A loop aspartate stands out at this site on a HIT domain-containing protein from a Xanthomonadales bacterium, where a nanobody (VHH) gathers polar and charged side chains around it. All structures and effects on binding described here are computed, and none is measured in a laboratory.

Target sequence: MTTITINPKLKADTFELGQLNGQTLLLMKNSLVPWFIVLPNTHETELFKLDKSERAKLDKNIDLLSGFLVNHFKTEKLNIATIGNIVSQMHVHIIGRCVDDPFWPGVVWGQAKKTEYKKEEVERMIQLLSHEFTNHFCKALL

Starting nanobody: DVQLQASGGGSVQAGGSLRLSCVASQNLSDFKVFGWYRQVPGSQRERVALIYSDDTEYAGSVEGRFTISRDNAKNSIYLQMNNLKPEDSAVYYCRASYWPSYWGQGTQVTVSS

Predicted starting complex, target first:
């Protein structure tokens, strides 16, 4: 059994929404784009070393979140990446992009542009995830 | 649902000014990004100006001539267009976003030489 602790920088930069199929689901503190991060239950830092069972859960979660973004946020393009140069803990970004988002056509990383979520907006995100993924999503305790 | 009502278009001679207005049916605080876009028939819609938080951004072709602003008390977004040129002629659309995007109906701006 693998127990993970959320890296301090990830914890500072995100809201912890809960768990999706047993993996941690985070929301980046930048409301300009819908920006999720998924943390697999692993101490491995590279995807190719990830246990097959855990990798299958990660793949499923990427697909679920991609569909959620397309269906609920009119996402036109997904950006999916893992970038471990600052935070080595394995974490996968799943980001909904539109041609009219403030970052288009560039990437969202390394940009100063941000807006904050209101508390109720994060709560509505949790409700939407709970409704969409009734048997797969467990919300975080506050 | 959210409604955006754009107005203020019209005809002006080159060098003139117009002020476009966009009134939202909800408090502006419910959105994250506001913008003005324009489109000439047969072309892609062009981003003209954005406002979010304390920041504004402009297309290079309008920078220094156009100013986007908002008035939260009136639920309104404005585009002040100064020193207008014939190439500024287009249908102008306002936009408000907090996923999904909401678009106003267009308002025609025509600049004659």
């Amino acid at each position: 059994m693998t127990t993970i602790t959320i890296n301090p920088k990830l914890k500072a930069d995100t809201f912890e929404l809960g768990q999706l199929n047993g993996q941690t689901l985070l929301l980046m503190k930048n409301s300009l784009v819908p920006w999720f991060i998924v943390l697999p239950n692993t101490h491995e830092t590279e995807l190719f070393k990830l246990d097959k069972s855990e990798r299958a859960k990660l793949d499923k979660n990427i697909d679920l979140l991609s569909g959620f973004l397309v269906n609920h946020f009119k996402t036109e393009k997904l950006n999916i990446a893992t970038i471990g140069n600052i935070v080595s803990q394995m974490h996968v970004h799943i980001i909904g992009r539109c041609v009219d988002d403030p970052f288009w056509p560039g990437v969202v990383w390394g940009q100063a542009k941000k807006t904050e979520y209101k508390k109720e907006e994060v709560e509505r995100m949790i409700q939407l995830l709970s409704h969409e993924f009734t048997n797969h999503f467990c919300k975080a305790l506050l | 649902d959210v409604q955006l009502q754009a107005s203020g278009g019209g005809s002006v001679q080159a060098g003139g000014s117009l002020r476009l207005s966009c009134v939202a049916s909800q408090n502006l605080s419910d959105f994250k990004v506001f913008g003005w876009y324009r489109q000439v028939p047969g072309s892609q819609r062009e981003r003209v100006a954005l406002i979010y938080s304390d920041d504004t951004e402009y297309a290079g072709s309008v920078e220094g001539r156009f100013t986007i602003s908002r008035d939260n008390a009136k639920n309104s977004i404005y585009l002040q267009m100064n020193n207008l040129k014939p190439e500024d002629s287009a249908v102008y659309y306002c936009r408000a976003s907090y996923w999904p995007s909401y678009w106003g109906q267009g308002t025609q701006v025509t600049v004659s030489s």

Numbering runs sequentially along each chain and follows no antibody scheme. The aspartate is target D100, met by binder Y37, R47, R95 and S101. Binder W99 lies among target L32, P34, F73 and Y117, while binder K32 and E57 form salt bridges with target E121 and K113. Each variant is built on the incumbent, the best design so far, and compared with it. Edits always refer to the binder.

## Variant 1: D55N

The predicted effect of D55N on binding is favorable. This CDR2 edit replaces a carboxylate with a neutral amide, but neither side chain keeps a stable contact with the target, so contacts do not explain the gain. D55N is carried forward.

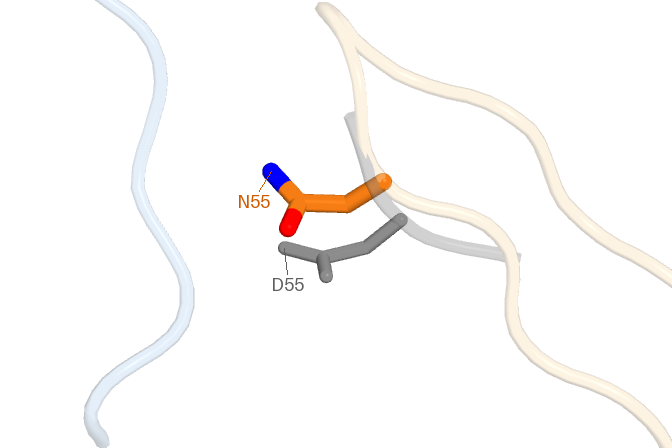
D55N is shown with no target residue near enough to draw; close-ups color the old side chain gray, the new one orange and target residues blue. Here and below, any dashes link polar atoms that lie close in one sampled model; some don't hold up in repeat predictions, and the text doesn't count them.

## Variant 2: Y98F

For Y98F, predicted binding is much higher. In the incumbent, this CDR3 tyrosine rests against target E121 alone, although it also reaches target Y117 in the starting model. Phenylalanine lies against both. Removing the hydroxyl may let the ring settle without burying a polar group. Y98F joins the incumbent.

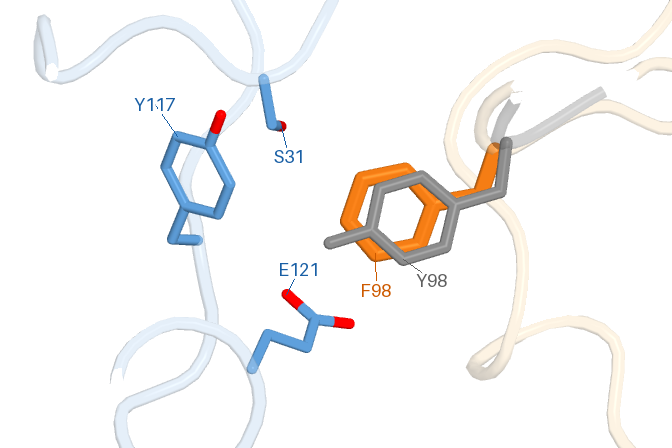
Y98F is shown with target S31, Y117 and E121.

## Variant 3: S29D, V33I and S53G

S29D, V33I and S53G modify the binder together, and its predicted affinity holds about steady. In CDR1, position 29 keeps its backbone hydrogen bond to target K118, and the larger I33 adds target L32 to the existing contact with P102. In CDR2, G53 only grazes target T115. Binder W103 also meets target D100, but the added contacts bring no net benefit, and the incumbent stays.

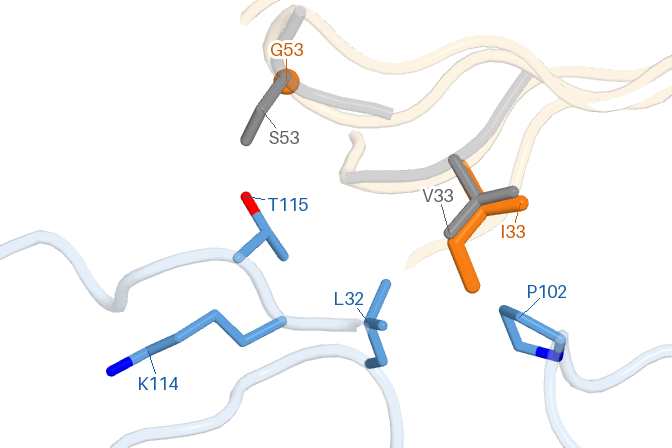
V33I and S53G are shown with target L32, P102, K114 and T115.

## Variant 4: S29D

The S29D variant should bind about as well as the incumbent. The hydrogen bond to target K118 uses the backbone, which probably explains why either side chain serves. The new carboxylate forms no salt bridge with that lysine, and the edit is not kept.

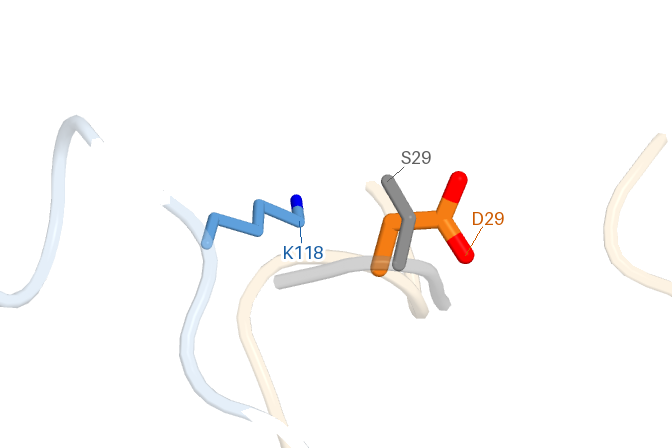
S29D is shown with target K118.

## Variant 5: Y52S

With Y52S, predicted binding weakens sharply. The CDR2 tyrosine spreads across target L32, K113 and T115, whereas serine only brushes L32 and T115. Serine retains a hydroxyl, so the loss probably reflects the missing ring and its reach. A new contact between binder K32 and target T115 does not compensate, and Y52 stays.

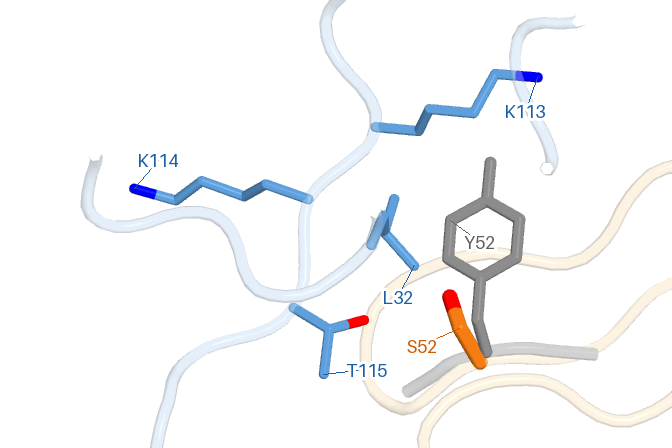
Y52S is shown with target L32, K113, K114 and T115.

## Variant 6: K32R

K32R merits a look because it impairs predicted binding. The CDR1 lysine lies against target S31, hydrogen bonds to the E116 backbone and forms a salt bridge with E121. Arginine preserves all of this and adds a hydrogen bond to target S31, so the contacts leave the decline unexplained. Its bulkier head group may fit less comfortably. K32 is retained.

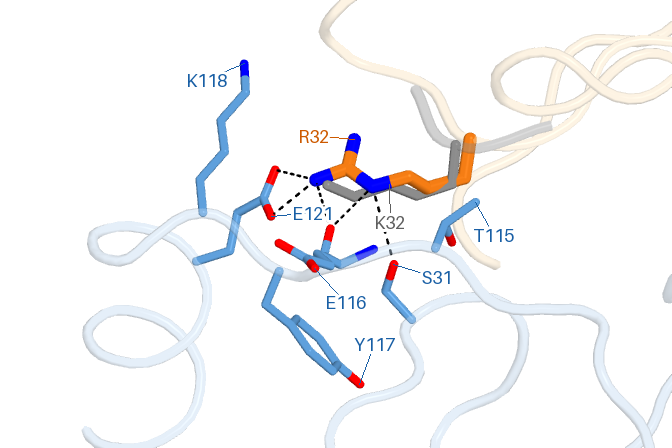
K32R is shown with target S31, T115, E116, Y117, K118 and E121.

## Variant 7: D30Y, K32E and V33I

The combined effect of D30Y, K32E and V33I on predicted binding is strongly detrimental. The binder cannot be placed reliably, so its new contacts are unknown. K32E is a plausible cause, since it puts a negative charge where lysine pairs with target E121, but these CDR1 edits are not separated here. None is kept.

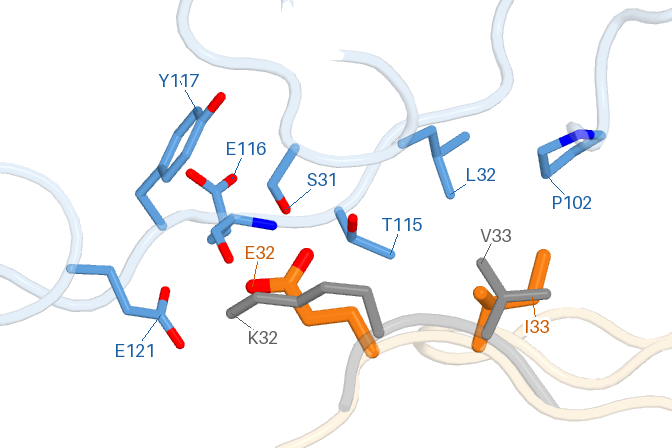
K32E and V33I, overlaid on the earlier design's pose, are shown with target S31, L32, P102, T115, E116, Y117 and E121.

## Variant 8: S53G

For S53G alone, predicted binding is essentially steady. Serine only skims target K114 and T115, and glycine remains at the margin of T115. The side chain appears to contribute little, and the incumbent is unchanged.

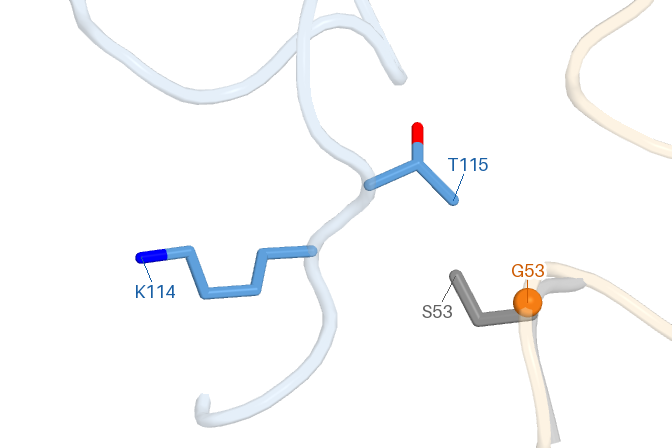
S53G is shown with target K114 and T115.

## Variant 9: D30N

D30N neutralizes a CDR1 charge, and the expected affinity stays about level. D30 forms a salt bridge with target K118 in the starting model but hardly reaches it in the incumbent. Asparagine makes no lasting contact, which suggests that this charge pair is dispensable. The edit is not adopted.

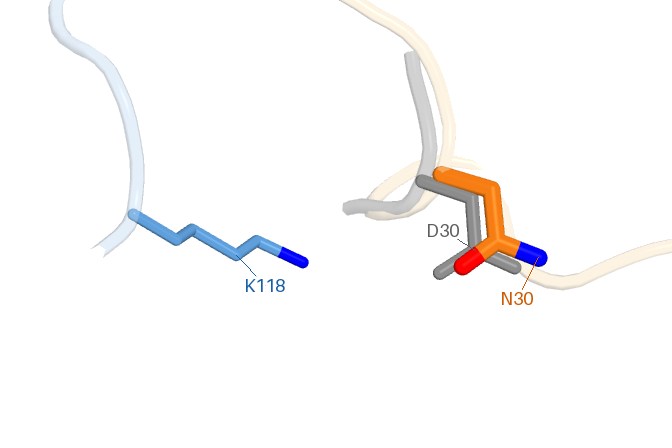
D30N is shown with target K118.

## Variant 10: L50F, Y52G and F98Y

The variant with L50F, Y52G and F98Y should bind far less tightly than the incumbent. Its position on the target is too uncertain to assign contacts. It loses the ring at 52 and restores the hydroxyl at 98, both disfavored in earlier single edits. The effect of enlarging L50, which rests on target P102, cannot be separated from these. The incumbent stands.

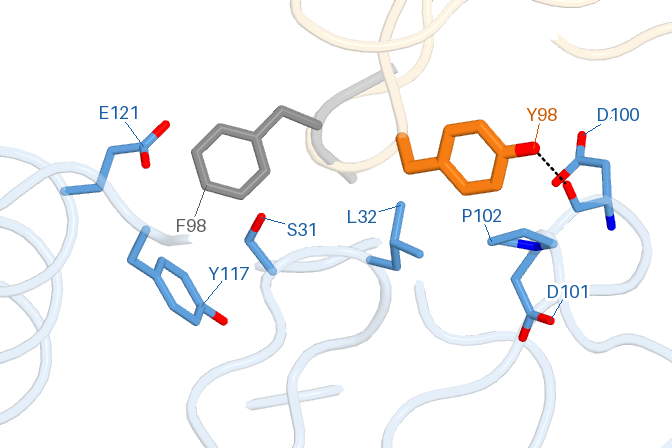
F98Y is shown with target S31, L32, D100, D101, P102, Y117 and E121.

## Variant 11: F98L

With F98L, modelled binding weakens greatly. Leucine loses the contact with target Y117 and scarcely reaches E121. Binder W99 also loses a hydrogen bond to the target S31 backbone, and contacts around target D100 rearrange. Hydrophobicity alone seems insufficient here, and the broad, flat ring probably matters. F98 stays.

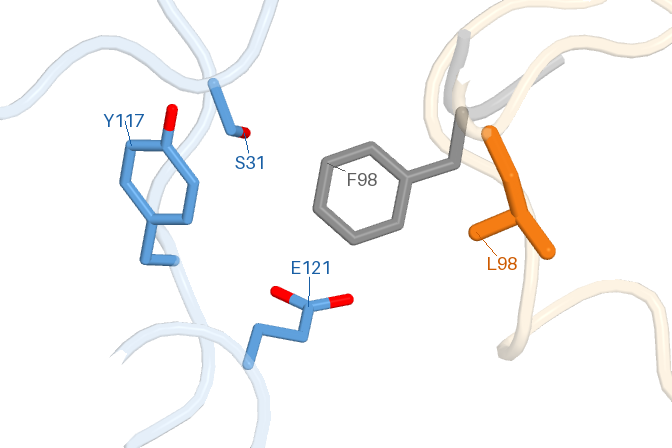
F98L is shown with target S31, Y117 and E121.

## Variant 12: K32R, F98R and P100A

K32R, F98R and P100A together are worth examining because they greatly impair predicted binding. R98 gives up the contacts with target Y117 and E121 and brings a positive charge near target R124. R32 keeps the salt bridge to target E121 but loses the bond to the E116 backbone. A100 touches target K74, as proline does. Ring loss and charge repulsion are plausible contributors, though neither is isolated. The edits are dropped.

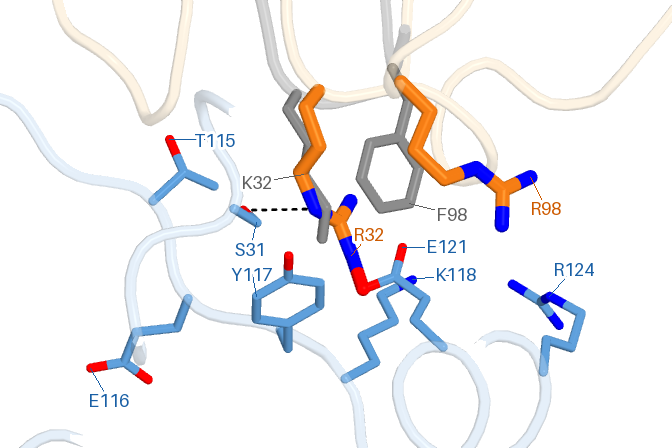
K32R and F98R are shown with target S31, T115, E116, Y117, K118, E121 and R124.

## Variant 13: S29D, K32R and F98R

The predicted effect of S29D, K32R and F98R is strongly detrimental. R98 finds no stable partner, and the hydrogen bonds from position 29 to target K118 and from position 32 to target E116 disappear. Neighboring binder W99 loses its contact with target M125. Since S29D alone is neutral and K32R alone costs less, F98R probably contributes substantially. The incumbent remains.

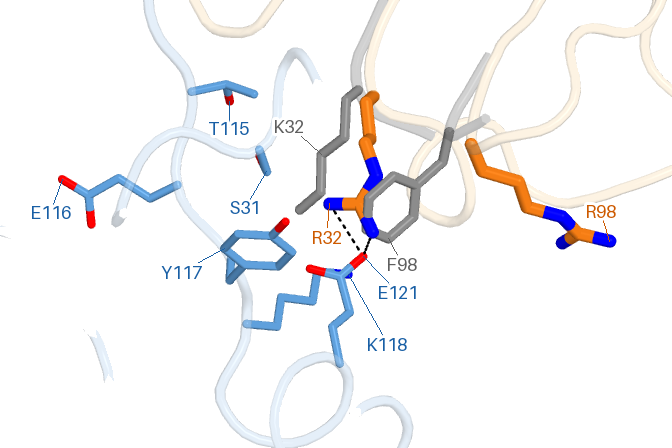
K32R and F98R are shown with target S31, T115, E116, Y117, K118 and E121.

## Variant 14: F34L, S53G and P100T

For F34L, S53G and P100T together, predicted binding is higher. In CDR3, P100 leans on target K74, whereas T100 lies against target F73 and hydrogen bonds to its backbone, a bond proline cannot donate. The salt bridge to target D100 passes from binder R95 to R45, and binder Y37 bonds to the D100 backbone in place of R47.

Position 34 has no consistent target contact before or after, and S53G alone is neutral. P100T is therefore the most direct explanation, although an indirect effect of F34L remains possible. All three edits are carried forward.

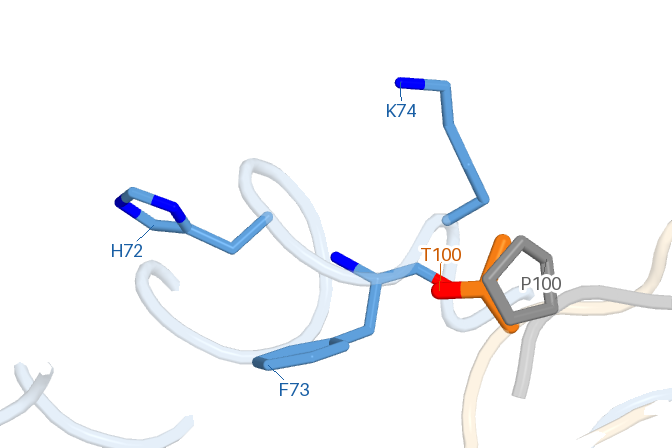
P100T is shown with target H72, F73 and K74.

## Variant 15: K32G

K32G removes a CDR1 side chain, and the predicted affinity falls. Glycine loses the contact with target S31, the hydrogen bond to E116 and the salt bridge to E121, leaving only glancing contact with L32 and T115. Binder Y52 also loses touch with target T115. Together with K32R, this suggests that lysine supplies both a useful charge and a suitable shape. K32 stays.

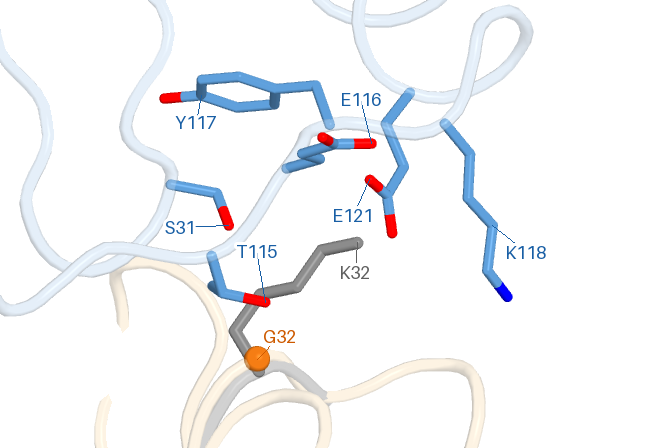
K32G is shown with target S31, T115, E116, Y117, K118 and E121.

## The resulting design

Variant 14 is the best overall, carrying F34L, S53G, D55N, Y98F and P100T. It is predicted to bind far better than the starting nanobody, and its interface is modelled with confidence.

Final nanobody: DVQLQASGGGSVQAGGSLRLSCVASQNLSDFKVLGWYRQVPGSQRERVALIYGDNTEYAGSVEGRFTISRDNAKNSIYLQMNNLKPEDSAVYYCRASFWTSYWGQGTQVTVSS

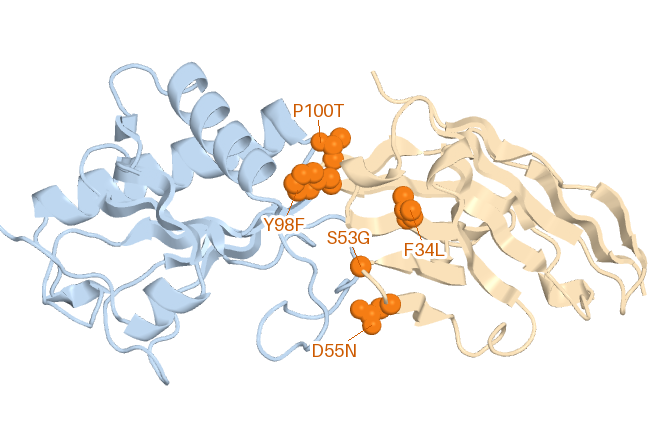
The final complex is shown with the target pale blue, the binder pale orange and side chains that differ from the start as orange spheres.

## What the target favors

The predictions favor a nonpolar aromatic ring at binder position 98, against target Y117, E121 and M125. Beside it, binder W99 fills a hydrophobic pocket that includes target L27, P34, F36, L69 and F73. Binder Y37, R45, R95 and W103 surround target D100. Neither W99 nor these residues are edited, so their importance is inferred from contacts alone.

The models also favor tyrosine at binder position 52, covering target L32, K113 and T115, and lysine at 32, paired with target E121. Threonine at binder position 100, bonded to the target F73 backbone, is supported only as part of a combination. Asparagine is preferred to aspartate at 55 for no evident structural reason, while positions 29, 30 and 53 tolerate the single edits tried.

The predictions argue against shrinking Y52, replacing K32 even with arginine, or exchanging F98 for tyrosine, leucine or arginine.